The target is a tetratricopeptide repeat protein from Microbulbifer, possibly just one domain of it. The site was a mostly helical surface mixing hydrophobic patches with acidic and basic side chains, and the binder was an 84-residue helical minibinder.

Target sequence: MLAENYHQKVLNEMREGSSVSPDWLAIQMNNLASAKNLNNKSDEARVLLTQAYEILSTKEQSDDGDIVLIESNLARTEELLENYERSELLYRSSLERKLKIEDARLSFIAADLAGIARMLARKNKMDEAMGFHLKAKDMYAKSLGVNSLQWQRRVKLFEAIMNTQGNNK

Starting binder: MLTREERRRRRERLRERYGFQVFVYQALLRDSGNGNPYASDFLRKIRRLASNIDSLPDSQFRELKALYYALNSDDFAELIFRRR

The predicted pose of the binder on its target:
């Protein structure tokens, strides 16, 4: 709630300003969307992220990092809306873009691999899900480390899905 | 690849984003009463790298970019601001 209020105020001020960089506007929309996801407003988050994506897609710029960030967050948003097929497509699209970026970091790639693993687990494709999960683990080990908060959170999310699927055969 | 001037301009854009973004997140942590030490250490590392962004070796600049993307991810928001 507090994070949403801060980001909403920032976005309102930027929209009233006439000299705001489209890159900066799209990133602030992304941050507000993340806060809305935490407040169970993922339908609103999806609208913001779709708008942010359109802003970056109509701009002739080479910063693919902003586009993949928004695309990954949209994938997470669709996941929270339980649109698992669309979420998987978005995670895979983000992964494809990251692999084409010359200096893409292993942790950025690993985040999408972990998302794909969760979507495959939601579809009860457990062997494929574990394959992507372990690939993500390997990339986190080579970058941020397996004790990182980022990796530990992904482990908890994946295990929660696996436990549910294993119990609800 | 990037010229020296293009590299400097790219770093300037990230510095602006980092300064504002870190300030907002530090304020949110304080106002929420969330004393999460992982969030505090994470933001401290970003501040340390960003303070010398123009002189960072390329490897440290890439590390700072990775932290920037993590800072803007939904995963970070869930980790830091979701109530335990």
């Amino acid at each position: 709630m507090l994070a949403e209020n801060y980001h909403q105020k920032v976005l309102n001020e930027m929209r009233e300003g006439s000299s705001v960089s489209p890159d900066w506007l799209a990133i602030q929309m992304n941050n507000l969307a993340s806060a809305k996801n935490l407040n169970n407003k993922s339908d609103e988050a999806r609208v913001l992220l779709t708008q942010a994506y359109e802003i970056l897609s109509t701009k002739e710029q080479s910063d693919d990092g902003d586009i993949v960030l928004i695309e990954s967050n949209l994938a997470r948003t669709e996941e929270l809306l339980e649109n698992y097929e669309r979420s998987e497509l978005l995670y895979r699209s983000s992964l494809e873009r990251k692999l084409k970026i010359e200096d893409a970091r292993l942790s950025f790639i690993a985040a999408d691999l972990a998302g794909i693993a969760r979507m495959l687990a939601r579809k009860n494709k457990m062997d494929e899900a574990m394959g992507f999960h372990l690939k993500a683990k390997d990339m986190y080990a080579k970058s941020l480390g397996v004790n990182s908060l980022q990796w530990q959170r992904r482990v908890k999310l994946f295990e929660a899905i696996m436990n549910t699927q294993g119990n609800n055969k | 690849m990037l010229t020296r001037e293009e590299r400097r301009r790219r770093r300037e854009r990230l510095r602006e984003r980092y300064g504002f973004q870190v300030f907002v997140y530090q304020a949110l942590l304080r106002d929420s009463g969330n004393g999460n030490p992982y969030a505090s250490d994470f933001l401290r590392k970003i501040r340390r790298l960003a303070s010398n962004i123009d002189s960072l070796p390329d490897s440290q600049f890439r590390e700072l970019k990775a932290l920037y993307y993590a800072l803007n991810s939904d995963d970070f928001a869930e980790l830091i601001f979701r109530r335990r």

All structures and binding outcomes here were computed, and none was measured. Each variant was built on the best design so far, which I'll call the parent, and compared with it. Swaps are always in the binder.

The first variant combined G35K, at a loop position with no steady target contact, and A70F, where the helix 3 alanine only grazed target Q150. The pair was likely an improvement and became the parent. F70 rested against Q150, while K35 found no partner. The larger ring plausibly filled spare room, though the swaps weren't tested separately.

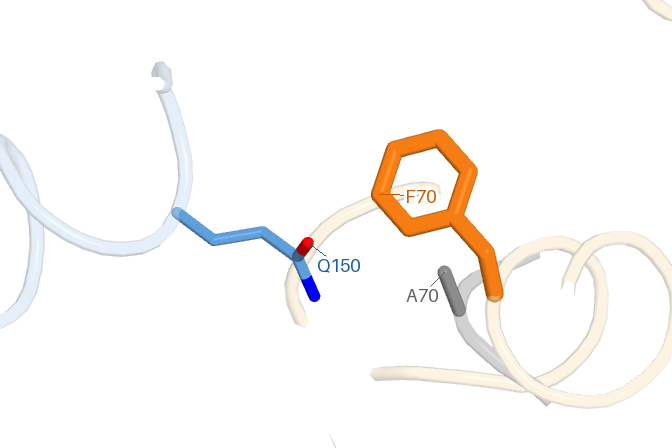
A70F beside target Q150, with the old side chain gray, the new one orange and target residues blue. Here and below, any dashes link polar atoms that lie close in one sampled model; the text counts only contacts that most of the models share.

Next came D74Q in helix 4, where the aspartate hydrogen-bonded to target S34. The result was a predicted tighter binder, and it was kept. Q74 bonded to the side chain and backbone of target S34 and to N37, and lay against R76, while its own backbone bonded to N73. Glutamine reaches farther and can both donate and accept hydrogen bonds, which probably suited this polar patch.

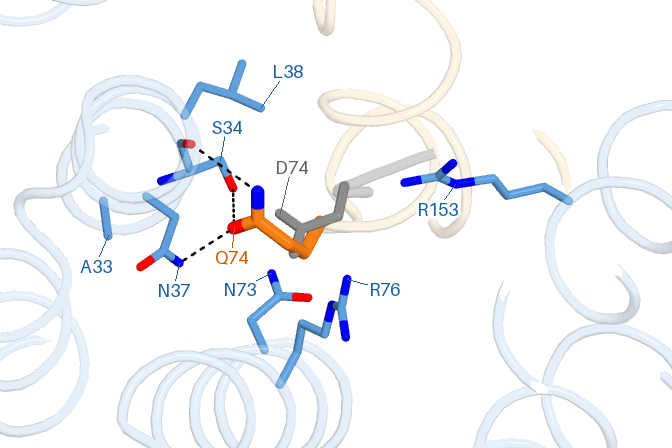
D74Q among target S34, N37, N73 and R76.

Y25A, R62P and Y69D went in together. Y25 had touched target H7, R62 had touched D103, and Y69 had bonded to D63 while covering G65 and F108. The set was predicted to reduce affinity sharply. A25 and P62 made no steady contact, and D69 retained only target F108. Losing aromatic surface, putting an acid near target D63 and placing proline in a helix could all have hurt.

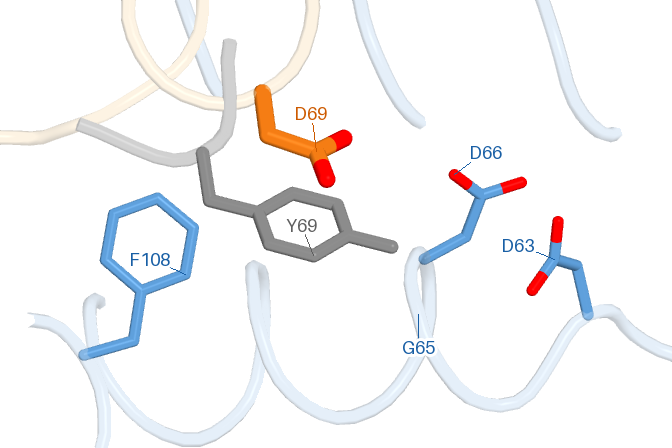
Y69D near target D63, G65, D66 and F108.

Another variant carried L28P, F70V and D75E. L28 had sat against target A3 and Y6, F70 against Q150, and D75 had formed a salt bridge with R154. Against the parent, it came out far weaker in prediction. No reliable bound arrangement emerged, so there were no new contacts to read. A proline disrupting helix 1 is my suspect, but that's an inference.

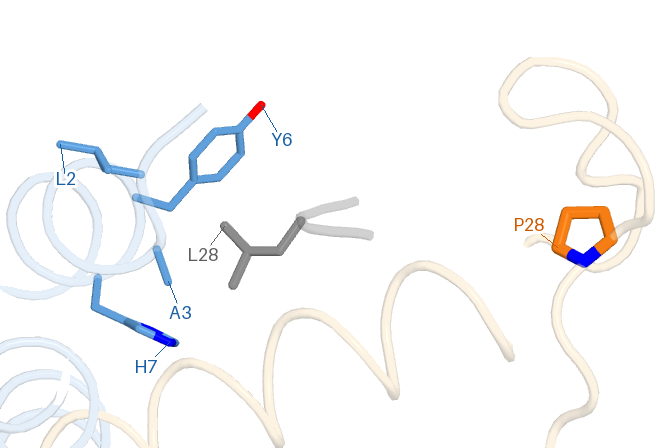
L28P laid onto the parent's pose, near target L2, A3, Y6 and H7.

Y25N replaced the ring on target H7, and its companion K65Y replaced a lysine with no steady partner. The computed verdict was unfavorable. Y65 bonded to target D63 and the G65 backbone, but binder Y69 traded D63 for D66, and N25 held no contact. The new bonds may not have made up for losing the ring at 25.

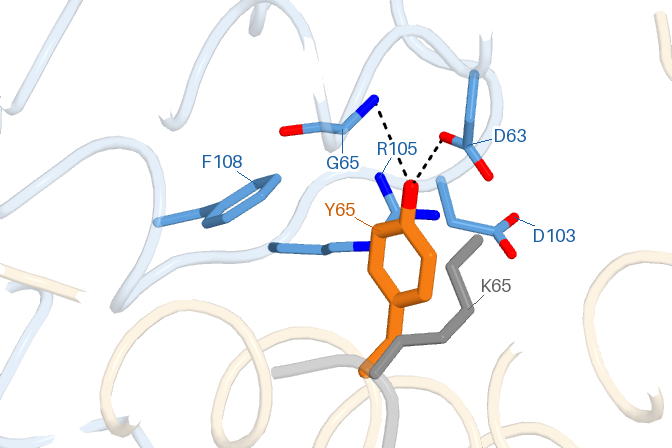
K65Y near target D63, G65, D103, R105 and F108.

E63D shortened a helix 3 glutamate that had no lasting contact with the target. Predicted association was on par with the parent, which stayed. D63 did gain a salt bridge to target R105, but exposed ion pairs often earn little once the cost of shedding water is paid.

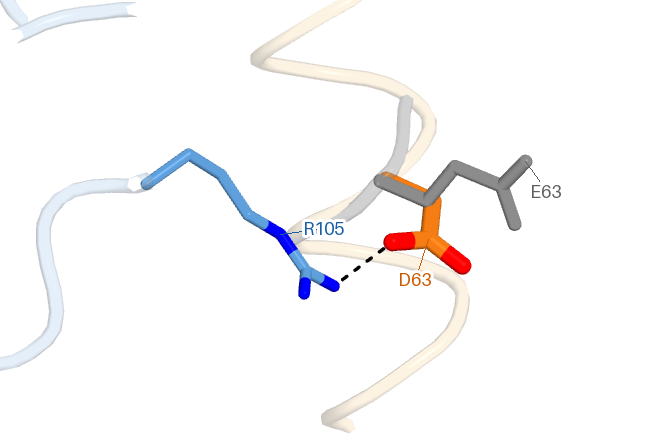
E63D beside target R105.

Then came Q21M, L28A and E78D. Q21 had brushed target I27 and N31, L28 had contacted A3 and Y6, and E78 had paired with R76 and R153. This was likely a large setback. M21 leaned on target N31, A28 kept the same neighbors with less bulk, and D78 reached R153 but not R76. Thinner packing and shorter reach may both have contributed.

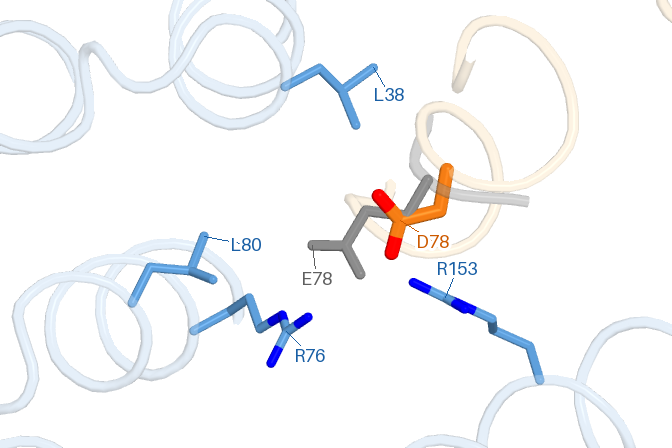
E78D near target L38, R76, L80 and R153.

R17I, V24E and Y38E were tried as a set. R17 had formed salt bridges with target D23 and D66 and lain against W24, V24 had skimmed H7, and Y38 had rested on L149. The modelled binder was much looser than the parent, with no trustworthy docking. Removing a positive charge from an acidic patch and putting an acid beside a leucine are both plausible causes.

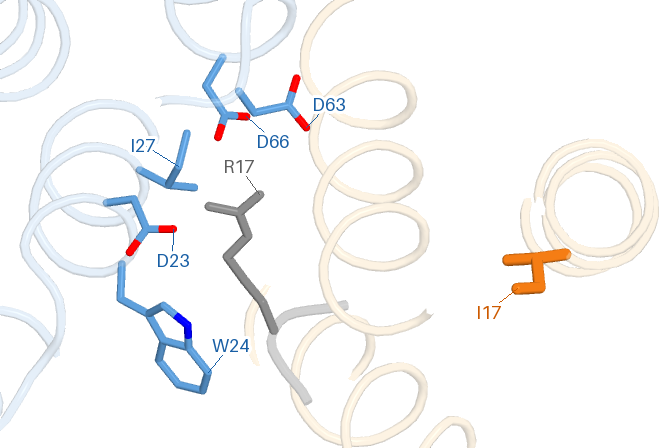
R17I laid onto the parent's pose, near target D23, W24, I27, D63 and D66.

V24Q changed only that valine at the edge of target H7. It was predicted to be affinity-neutral and wasn't kept. Q24 touched target Y6 and hydrogen-bonded to Q28, so the position apparently tolerated a neutral polar side chain without gaining from it.

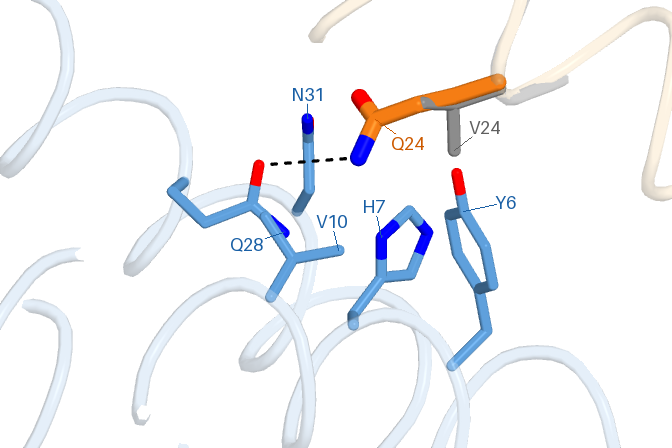
V24Q near target Y6, H7, V10, Q28 and N31.

Y68F, D75A and R83D followed. Y68 had only skirted target I27 and D66, D75 had paired with R154, and R83 had no steady partner. Compared with the parent, predicted binding was stronger, and all three were carried forward. F68 and D83 made no steady contact, A75 just grazed target R154, and binder R82 picked up target L38. The contacts don't really explain the gain, but the salt bridge at 75 was dispensable in this combination.

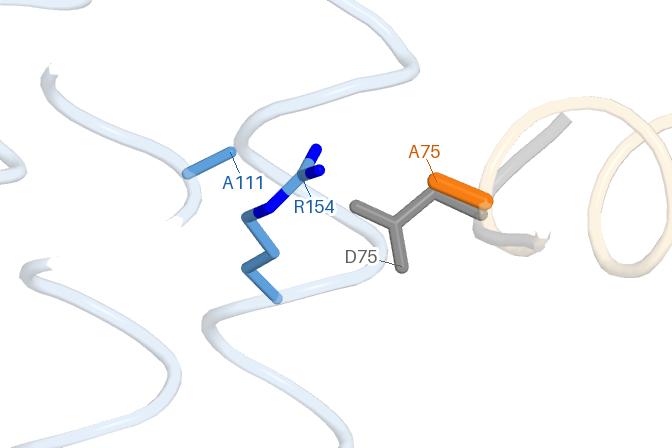
D75A near target A111 and R154.

The next set was Y25H, S32Y and E78G. Y25 had lain against target H7 and N31, S32 had hardly reached L2, and E78 had touched L38 and paired with R76. The predicted verdict was strongly unfavorable, and the binder couldn't be placed with confidence. Glycine may have loosened helix 4 while removing its salt bridge, though either other swap could share the blame.

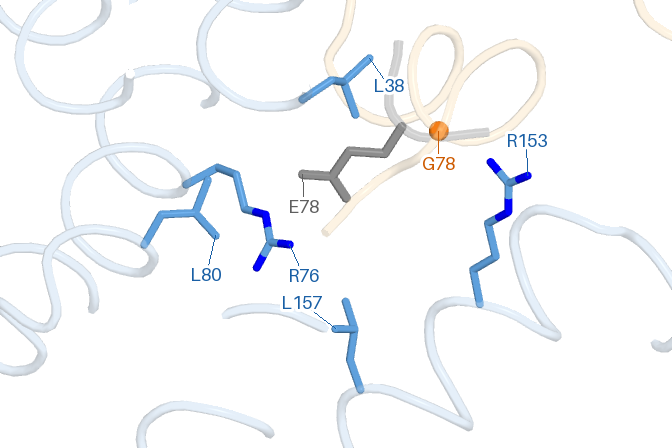
E78G near target L38, R76, L80, R153 and L157.

L67H altered a helix 3 leucine with no steady target contact. Association was heavily disfavored in the prediction. H67 made no steady contact either, and helix 1 even gained hydrogen bonds, although binder Y25 lost target N31. The interface says little about why. Perhaps the leucine supported the binder's own fold, a job that polar histidine does poorly.

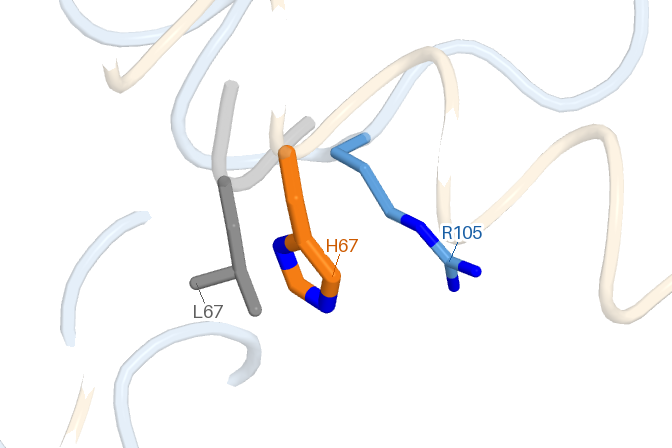
L67H near target R105.

R10Y, Y38H and R62D came as a group. R10 had no steady partner, Y38 sat on target L149, and R62 formed a salt bridge with D103. This was likely a major step backward. Y10 stayed unengaged, H38 still touched target L149, and D62 lost D103. Facing an acid with an acid, and covering leucine with a smaller, more polar ring, could each have been costly.

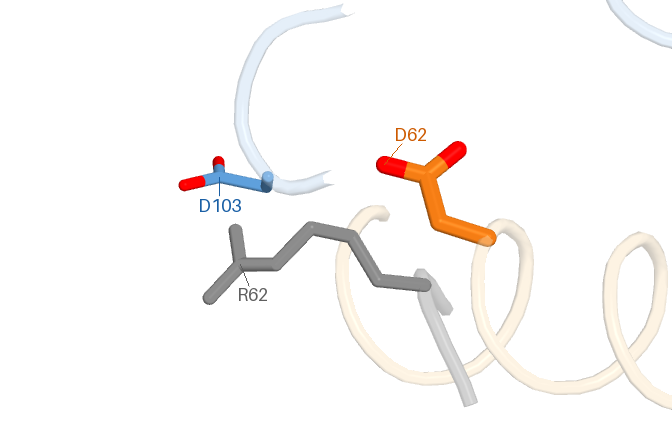
R62D near target D103.

R10G and R13N changed arginines without steady contacts, while F20L, in the same variant, changed a ring lying against target V10 and W24. The resulting binder was expected to be looser than the parent. G10 touched nothing, N13 only brushed target W24, and L20 only brushed M14. Lost aromatic packing is a reasonable explanation, as is glycine weakening helix 1.

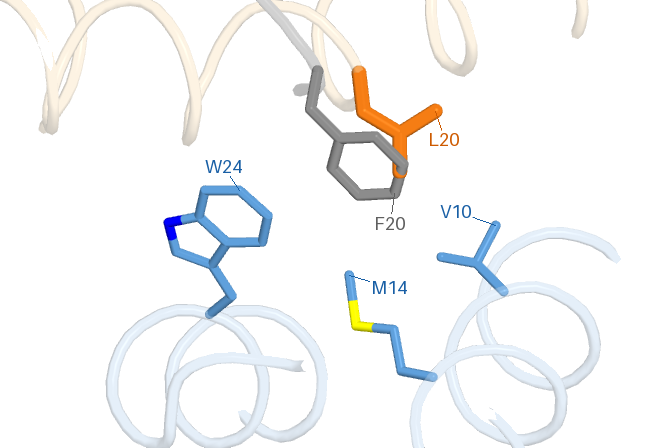
F20L near target V10, M14 and W24.

A39L, A66D and A77L replaced three alanines. A39 had no steady contact, A66 touched target R105, and A77 lightly met S34 and L38. The set was predicted to enhance affinity and was kept. L39 reached target L149, D66 stayed against R105 without a salt bridge, and L77 nestled among A3, S34, A35 and L38. The leucines probably filled hydrophobic space, although no swap was isolated. Binder R17 meanwhile lost target D66 and gained S21, and F20 lost W24.

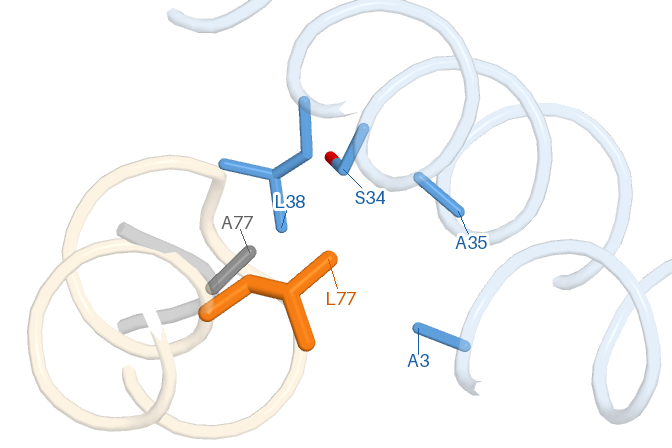
A77L among target A3, S34, A35 and L38.

That variant was the best overall, with a confidently modelled interface and far better predicted binding than the start. It carried G35K, A39L, A66D, Y68F, A70F, D74Q, D75A, A77L and R83D.

Final binder: MLTREERRRRRERLRERYGFQVFVYQALLRDSGNKNPYLSDFLRKIRRLASNIDSLPDSQFRELKDLFYFLNSQAFLELIFRDR

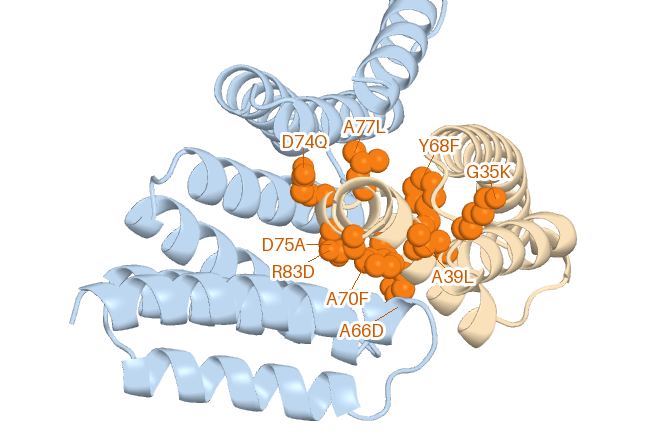
The final complex, with the target pale blue, the binder pale orange and side chains that differ from the start as orange spheres.

For this target, the predictions favor substantial hydrophobic side chains over several patches. In the final model, binder L28 and L77 covered the area around target A3, Y6 and L38, and Y38, L39 and F70 covered V146, L149 and Q150. Aromatics also appeared useful at 20, 25 and 69, facing target V10, H7 and F108 respectively.

On the polar side, the clearest evidence supports glutamine at 74, against target S34 and N37. Arginine at 17 near target D23 and glutamate at 78 between R76 and R153 look worth keeping, though they were only changed in combinations.

The predictions argue against histidine in place of L67 and, less directly, against shrinking the hydrophobic anchors, putting proline or glycine in helices, or placing acids at 62 and 69 beside the target's aspartates. Extra polar contacts at 24 and 63 brought no predicted gain on their own.